Mutating a nanobody against dTDP-4-dehydrorhamnose 3,5-epimerase

The target is a bacterial dTDP-4-dehydrorhamnose 3,5-epimerase: MKITATKIAGAYIVKREPFADERGTFSRMFCRRELEAVGLCGEIAQMNLSTNRYKGTLRGLHTQFGDAAEDKLVMCIQGEIFDVCVDVRKDSPTYLQWVGETLSAENGIGLYVPKGCAHGYLTLTDNTQVLYLVTQYYTPDTEVGYRFDDPAFGIVWPMVPPYIMSEKDKNWG

The starting nanobody, numbered sequentially rather than by an antibody scheme: QVQLVETGGGLVQPGGSLRLSCTASGFDFSIHLMTWYRQAPGKQRELVAVITTTSGTTNYTDSVRGRFTISRDNTKNMVYLQMNSLKPEDTAVYYCNVNSYGSWGQGTQVTVSS

Folding the sequences together gives this model.
Amino acid sequence: MKITATKIAGAYIVKREPFADERGTFSRMFCRRELEAVGLCGEIAQMNLSTNRYKGTLRGLHTQFGDAAEDKLVMCIQGEIFDVCVDVRKDSPTYLQWVGETLSAENGIGLYVPKGCAHGYLTLTDNTQVLYLVTQYYTPDTEVGYRFDDPAFGIVWPMVPPYIMSEKDKNWG
Amino acid sequence: QVQLVETGGGLVQPGGSLRLSCTASGFDFSIHLMTWYRQAPGKQRELVAVITTTSGTTNYTDSVRGRFTISRDNTKNMVYLQMNSLKPEDTAVYYCNVNSYGSWGQGTQVTVSS
Repeated sequence: MKITATKIAGAYIVKREPFADERGTFSRMFCRRELEAVGLCGEIAQMNLSTNRYKGTLRGLHTQFGDAAEDKLVMCIQGEIFDVCVDVRKDSPTYLQWVGETLSAENGIGLYVPKGCAHGYLTLTDNTQVLYLVTQYYTPDTEVGYRFDDPAFGIVWPMVPPYIMSEKDKNWG
Repeated sequence: QVQLVETGGGLVQPGGSLRLSCTASGFDFSIHLMTWYRQAPGKQRELVAVITTTSGTTNYTDSVRGRFTISRDNTKNMVYLQMNSLKPEDTAVYYCNVNSYGSWGQGTQVTVSS
């Protein structure tokens, strides 16, 4: 895997490096050793799949706080999404800044979202599948949400609203 | 080292057109969403336009929608901004940006004046 730092400390672009032959490709999607070599957590607690029927579906922004704080490796295994990490760590030099990456099955790009950052995404195609590797158990009592359109973040979404969202995500803050 | 170099600015009359170019180097250009921002004197930088990598999906701030067009050429590591029907309020320094790395170029001045 090729692991590249972003401007937000602990947030990394994780690119798959497929081995190709006439049958197709083989690629490592996760490697504890490679993640730990750059100081990232490789101790996966849960692997989750979200699926989305429609283009223009927005999920997030979410984080878990306290002892349930988690790192996430987010990957798109079908279709294409725009994936966002917002730094909500109050003492960070990048506080309230965001990074966003296009993740797709074809480009093999994942985003590593560190503890203390909020995460969300917008689907850019119909029929997307998003795989999460997370370092902590889902702990709903510790979940905090942020509005996708909070002007303090200034997130640049590459599609015109409105978006398909859950009632919970529509009503943060 | 990430480098972004904007060109194509200049002085133009209201209603005129300009094309801005941005040459990118020092990173994998083809995998990144690219943006244009602008900054008028005494104001904060504001978003102008955004373009994705694969689908070529674009978005614009409302004040430029229908007048400006963002495009890219991944074989040349270039992003463009075609600006038509220019207004005095479009006067600013224009910057291209790749958000993941926090790097900015020097920008290119656009002045719309009669």

Nothing here has been tested in an assay; all structures and effects on binding are a model's predictions.

Q: How does the starting design respond to D28N/Y101W?

A: The calculation strongly disfavors this candidate. Originally, Asp28 in the binder's CDR1 forms a salt bridge with target Lys15, and Tyr101 in CDR3 rests against target Ile13. Asparagine removes the charge and tryptophan enlarges the ring. The model cannot place the mutant reliably, so its contacts are unknown, and either mutation could be responsible. The starting sequence remains the working design.

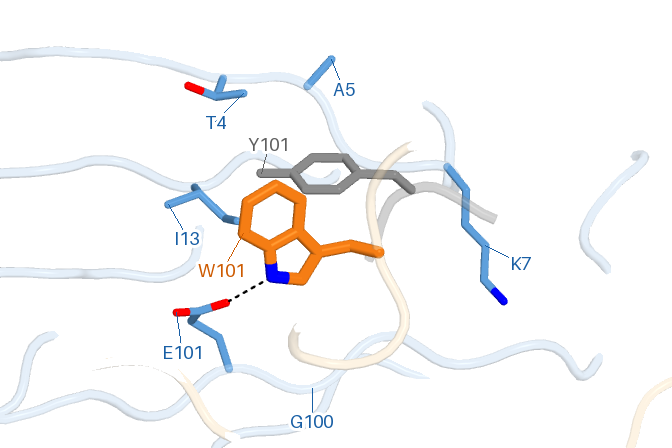
Y101W near target Thr4, Lys7 and Ile13, with the old side chain in gray, the new one in orange and target residues in blue. The close-ups each come from a single predicted structure, whose polar contacts are dashed; some don't hold up in repeat predictions, and the text doesn't count them.

Q: What does S55T do in CDR2?

A: The calculation is indifferent to it, and Ser55 stays. Serine and threonine both only graze target Glu80, so the added methyl group appears to have little to act on.

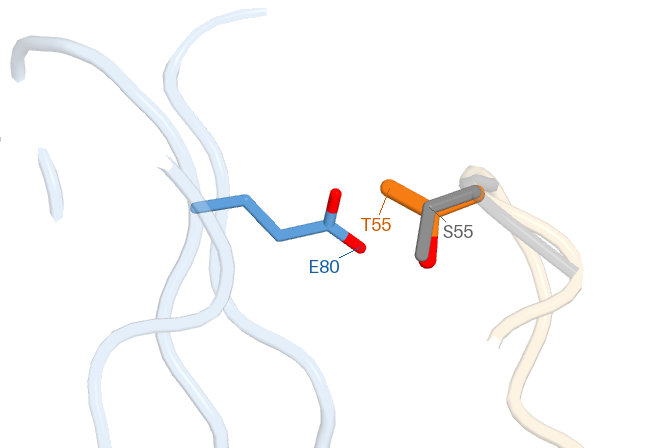
S55T beside target Glu80.

Q: What about T53L/T57F, in the same loop?

A: This pair is disfavored and set aside. Binder Thr53 only brushes target Glu80 and Thr102, whereas leucine settles against Thr102. Binder Phe57 keeps threonine's contact with target Pro158 and adds Leu124 and Met159. However, binder Asn59 loses its packing against Pro158 and its hydrogen bond to the Met159 backbone. The larger side chains may cost a neighbor more than they contribute themselves.

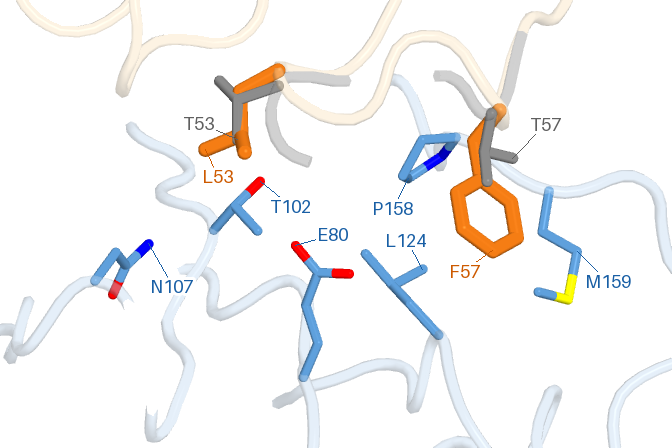
T53L/T57F with target Glu80, Thr102, Leu124, Pro158 and Met159.

Q: How does T53S fare?

A: It is favored by the calculation and becomes the working design. Binder Ser53 has only a faint contact with target Thr102, and the gains appear elsewhere: binder His32 now packs against target Glu101, and binder Ser55 hydrogen-bonds to target Glu80. Removing a methyl group may let CDR1 and CDR2 sit more comfortably on these target strands.

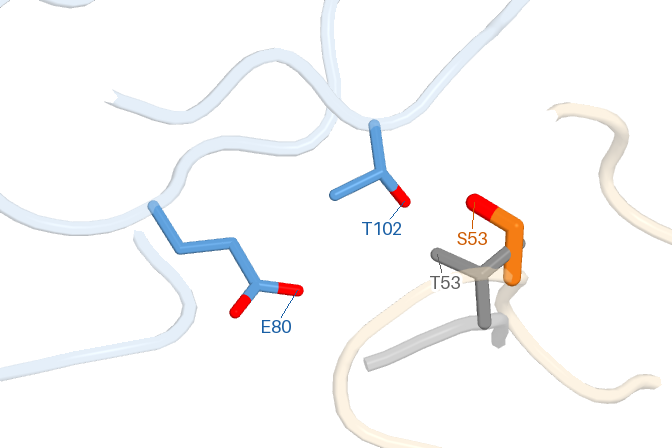
T53S near target Glu80 and Thr102.

Q: With Ser53 in place, what comes of H32S/S55T?

A: The candidate is strongly disfavored. Binder His32 both hydrogen-bonds to target Glu101 and packs against it, while the shorter serine hardly reaches it. At binder position 55, the hydrogen bond to target Glu80 gives way to simple packing. Two target carboxylates thus lose a polar partner. S55T was neutral before, but Ser55 had no such bond to lose then, so H32S cannot take all the blame.

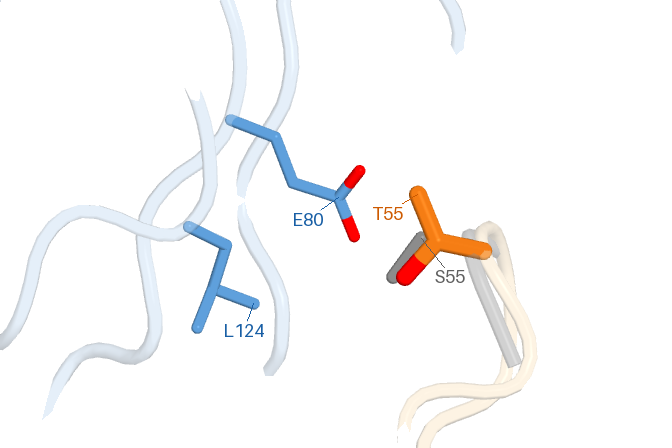
S55T with target Glu80 and Leu124.

Q: What happens with T58F/N99Q, spanning CDR2 and CDR3?

A: The calculation disfavors it, and the working design stands. Binder residue 58 skims target Pro158 before and after. Binder Gln99, like asparagine, bonds through its backbone to target Lys7, hydrogen-bonds to the backbone of target Trp98 and packs against that residue. These local contacts do not explain the result, though the salt bridge from binder Asp28 to target Lys15 disappears, which may contribute.

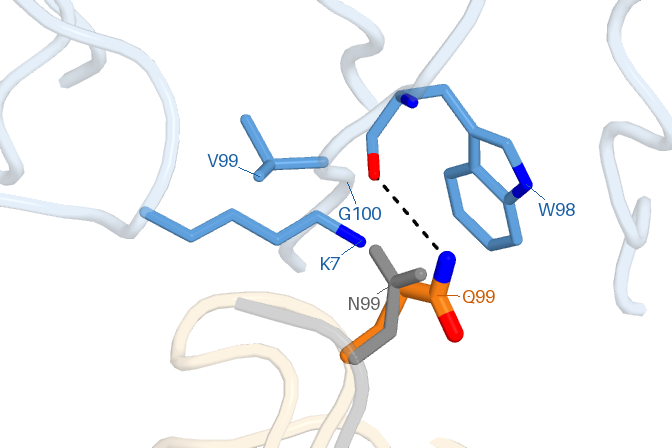
N99Q among target Lys7, Trp98, Val99 and Gly100.

Q: What is the effect of T57Y?

A: It comes out about level with the working design and is not kept. Binder Thr57 lies against target Pro158, while tyrosine packs against target Leu124 and hydrogen-bonds to its backbone. Meanwhile, binder Asn59 loses its bond to the backbone of target Met159, so gain and loss may cancel.

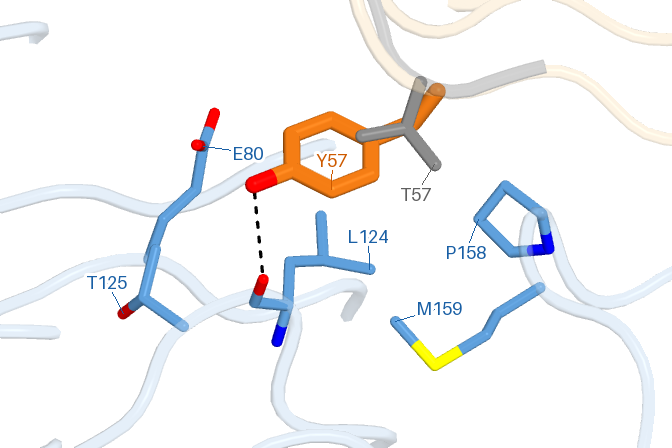
T57Y with target Leu124, Thr125, Pro158 and Met159.

Q: And the combination T57Y/N99Q?

A: This one is favored by the calculation, and both mutations join Ser53 in the working design. Binder Tyr57 bonds to the backbone of target Leu124 and now spreads its ring across Leu124, Pro158 and Met159. Binder Gln99 keeps asparagine's contacts with target Lys7 and Trp98. Elsewhere, binder Asn59 gains packing against target Val156, and binder Ser100 against target Thr6. Since T57Y alone was neutral, glutamine seems to help in this setting, perhaps by adjusting how the loops sit.

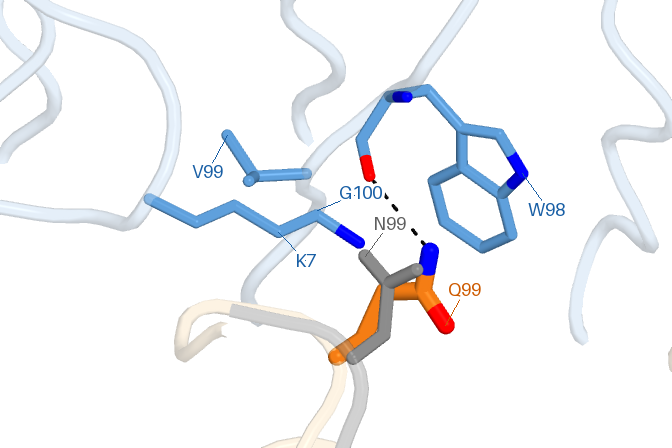
N99Q beside target Lys7, Trp98, Val99 and Gly100.

Q: How does L33W/S55Y, with an aromatic ring in each of CDR1 and CDR2, compare?

A: It is heavily disfavored. Binder Leu33 packs against target Phe82 and Trp98 and bonds through its backbone to target Glu101. Tryptophan touches more residues and bonds to the backbone of target Gly100, but gives up the Glu101 bond. Binder Tyr55 leans on target Glu80, which serine only grazed. Binder His32, Val50 and Tyr57 all lose packing, suggesting that the added bulk disturbs the surrounding fit.

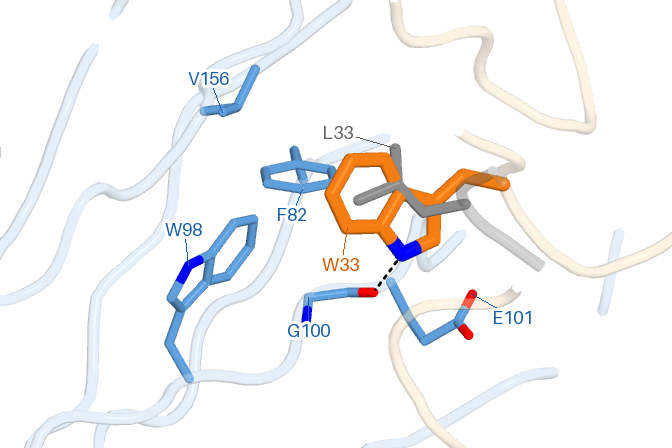
L33W among target Phe82, Trp98, Gly100 and Glu101.

Q: What does the calculation make of N59S/S100K?

A: It strongly disfavors the pair and finds no dependable binding arrangement. In the working design, Asn59 packs against target Val156 and Pro158 and bonds to the backbones of Trp157 and Met159. Binder Ser100 touches target Thr6, pairs backbone to backbone with Lys7 and hydrogen-bonds to Glu101. Serine may be too short for the first role, or lysine too long for the second, despite the nearby negative charge.

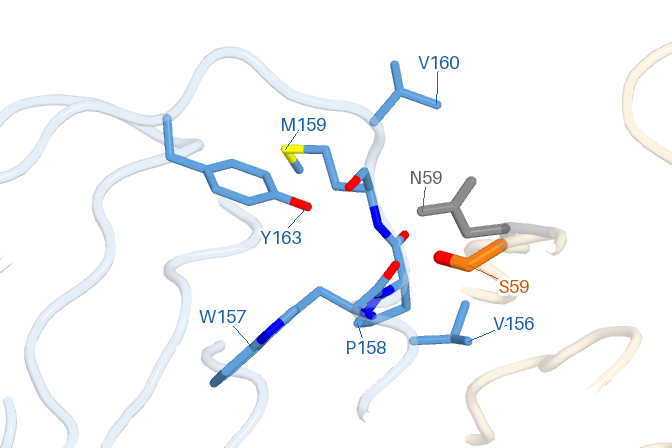
N59S laid onto the earlier design's pose, near target Val156, Trp157, Pro158 and Met159.

Q: Where does H32S/S100G land?

A: The calculation disfavors it by a wide margin, again with no trustworthy placement. Binder His32 and Ser100 both hydrogen-bond to target Glu101, and this candidate shortens one side chain and removes the other. Leaving that carboxylate without these partners is a plausible cause, though there are no new contacts to confirm it.

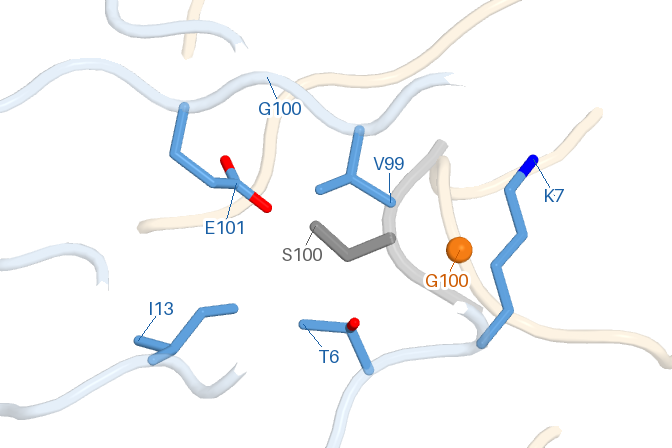
S100G laid onto the earlier design's pose, near target Thr6, Lys7 and Glu101.

Q: What follows from Y101G in CDR3?

A: This single mutation is strongly disfavored. In the working design, Tyr101 lies against target Thr4 and Thr6, while glycine makes only a glancing contact with target Lys7. New packing between binder Ser100 and target Val99 does not compensate. The tyrosine probably supplies important contact surface, and glycine may also loosen the loop.

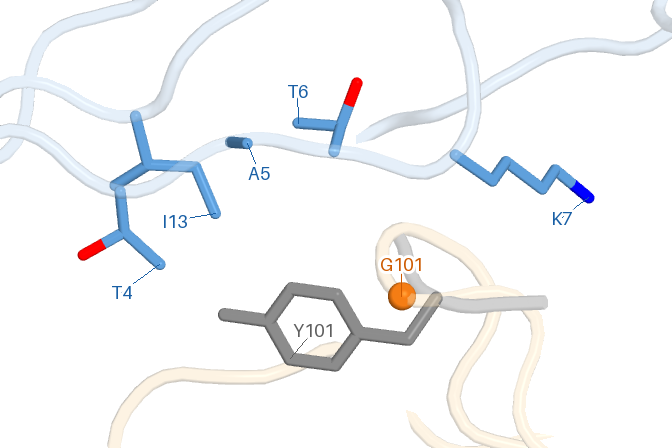
Y101G with target Thr4, Thr6, Lys7 and Ile13.

Q: How is S55G/T58F, both in CDR2, received?

A: The calculation favors it, and both mutations enter the working design. Binder Gly55 gives up serine's faint contact with target Glu80. Binder Phe58 forms a backbone-to-backbone hydrogen bond with target Pro158, which threonine only skimmed, while binder Asn59 loses its bond to target Met159. Because the new bond uses the main chain, the benefit may come from a shift in loop shape, which glycine's flexibility could permit. Neither mutation can be credited alone.

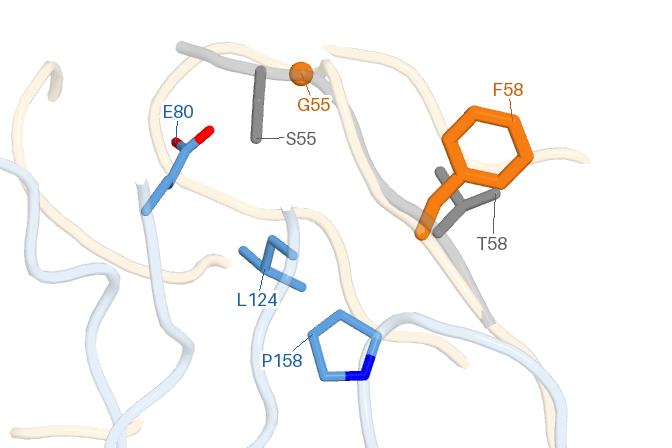
S55G/T58F with target Glu80, Leu124 and Pro158.

Q: What is the verdict on Y57S/Y101S?

A: The candidate is strongly disfavored. Binder Ser57 still touches target Pro158 but loses Leu124 and Met159, including the backbone hydrogen bond. Binder Ser101 leaves target Thr4 and Thr6 and scarcely meets Lys7. Binder Asn59 gains contacts with target Met159 and Val160, yet binder Ile31 and Leu33 part from target Ile109 and Trp98, respectively. A hydroxyl apparently cannot substitute for tyrosine without the ring's reach and surface.

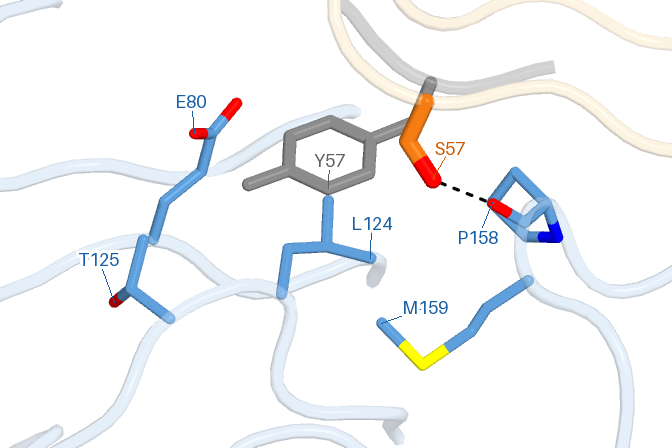
Y57S near target Leu124, Pro158 and Met159.

Q: What about Q99R/Y101H in CDR3?

A: The calculation sharply disfavors it. Binder Arg99 preserves glutamine's contacts but brings a positive charge close to target Lys7. Binder His101 loses tyrosine's packing against target Thr4 and Thr6 and only brushes Lys7. Charge repulsion and lost packing could both contribute.

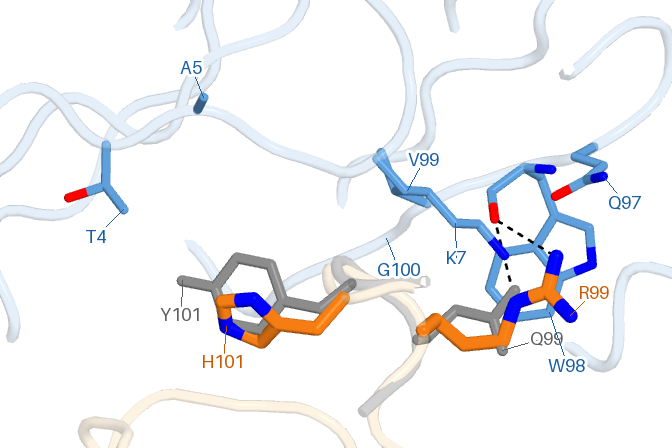
Q99R/Y101H with target Thr4, Lys7 and Trp98.

Q: How does T52F in CDR2 turn out?

A: It is strongly disfavored. Binder Thr52 rests against target Pro158, and phenylalanine extends that contact to Phe82, Val156 and Trp157. Binder Tyr101 also gains target Ile13. But binder Leu33 loses its backbone bond to target Glu101, and binder Leu47 and Val50 lose packing against target Val156 and Pro158, respectively. The ring suits this nonpolar patch chemically, yet it seems to wedge its neighbors away.

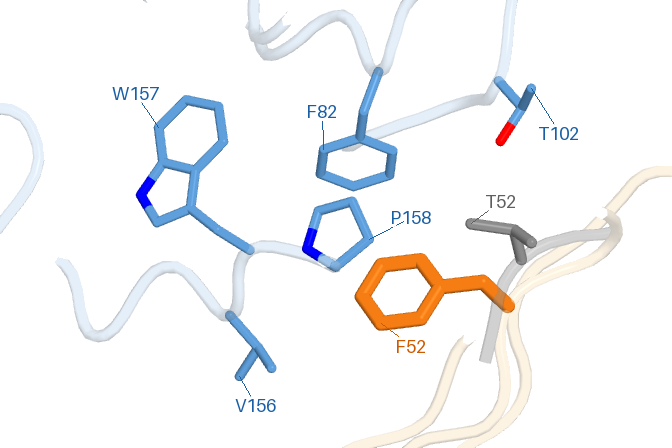
T52F among target Phe82, Val156, Trp157 and Pro158.

Q: What results from Q99N/S100A?

A: The calculation has no real preference, so Gln99 and Ser100 stay. Binder Asn99 retains the contacts with target Lys7 and Trp98 and adds a bond to the backbone of target Gly100. Binder Ala100 keeps the backbone pairing with Lys7 but loses the packing against target Thr6 and the bond to target Glu101. These changes may offset each other.

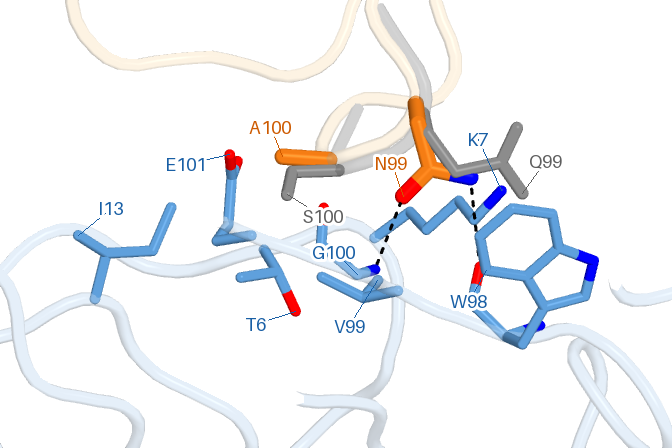
Q99N/S100A with target Thr6, Lys7, Trp98, Gly100 and Glu101.

Q: Which design is best overall?

A: The one carrying T53S/S55G/T57Y/T58F/N99Q is strongly favored over the start, and its interface is predicted with confidence.

Its sequence is: QVQLVETGGGLVQPGGSLRLSCTASGFDFSIHLMTWYRQAPGKQRELVAVITSTGGYFNYTDSVRGRFTISRDNTKNMVYLQMNSLKPEDTAVYYCNVQSYGSWGQGTQVTVSS

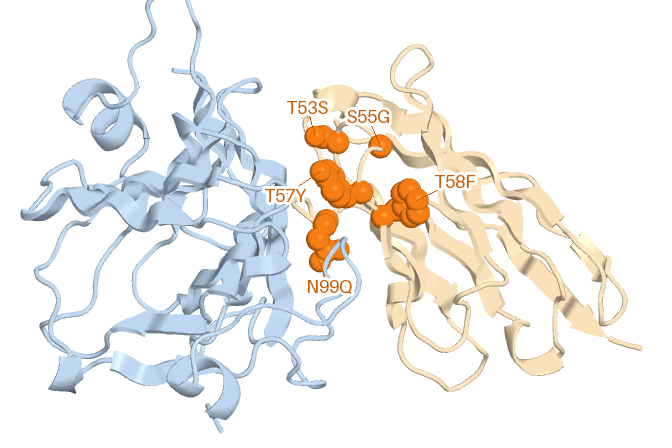
The whole final complex, with the target in pale blue, the binder in pale orange and the side chains that differ from the start as orange spheres.

Q: What does this target want from a binder?

A: In CDR1, the predictions favor keeping polar partners for the target's charges: Asp28 for target Lys15 and His32 for target Glu101, although both were mutated only in pairs. Beside them, the binder's aliphatic Ile31 covers target Ile109, and its Leu33 covers target Phe82 and Trp98.

Along the target loop from Val156 to Met159, the favored binder uses modest side chains at framework Leu47 and at Val50 and Thr52, with hydrogen bonds to the target backbone from Asn59 and the main chain of Phe58. Binder Tyr57 bridges from this loop to target Leu124, while positions 53 and 55 are small.

In CDR3, the predictions favor a neutral amide at 99, a small residue at 100 that pairs its backbone with target Lys7, and tyrosine at 101 against target Thr4 and Thr6. Every candidate replacing that tyrosine is strongly disfavored.

The predictions also argue against a large ring at binder position 52 and, less certainly because the mutations came in pairs, against extra bulk at 33 or 53 and positive charge at 99 or 100. Additional contacts at one position tend not to improve predicted binding when neighboring residues lose theirs.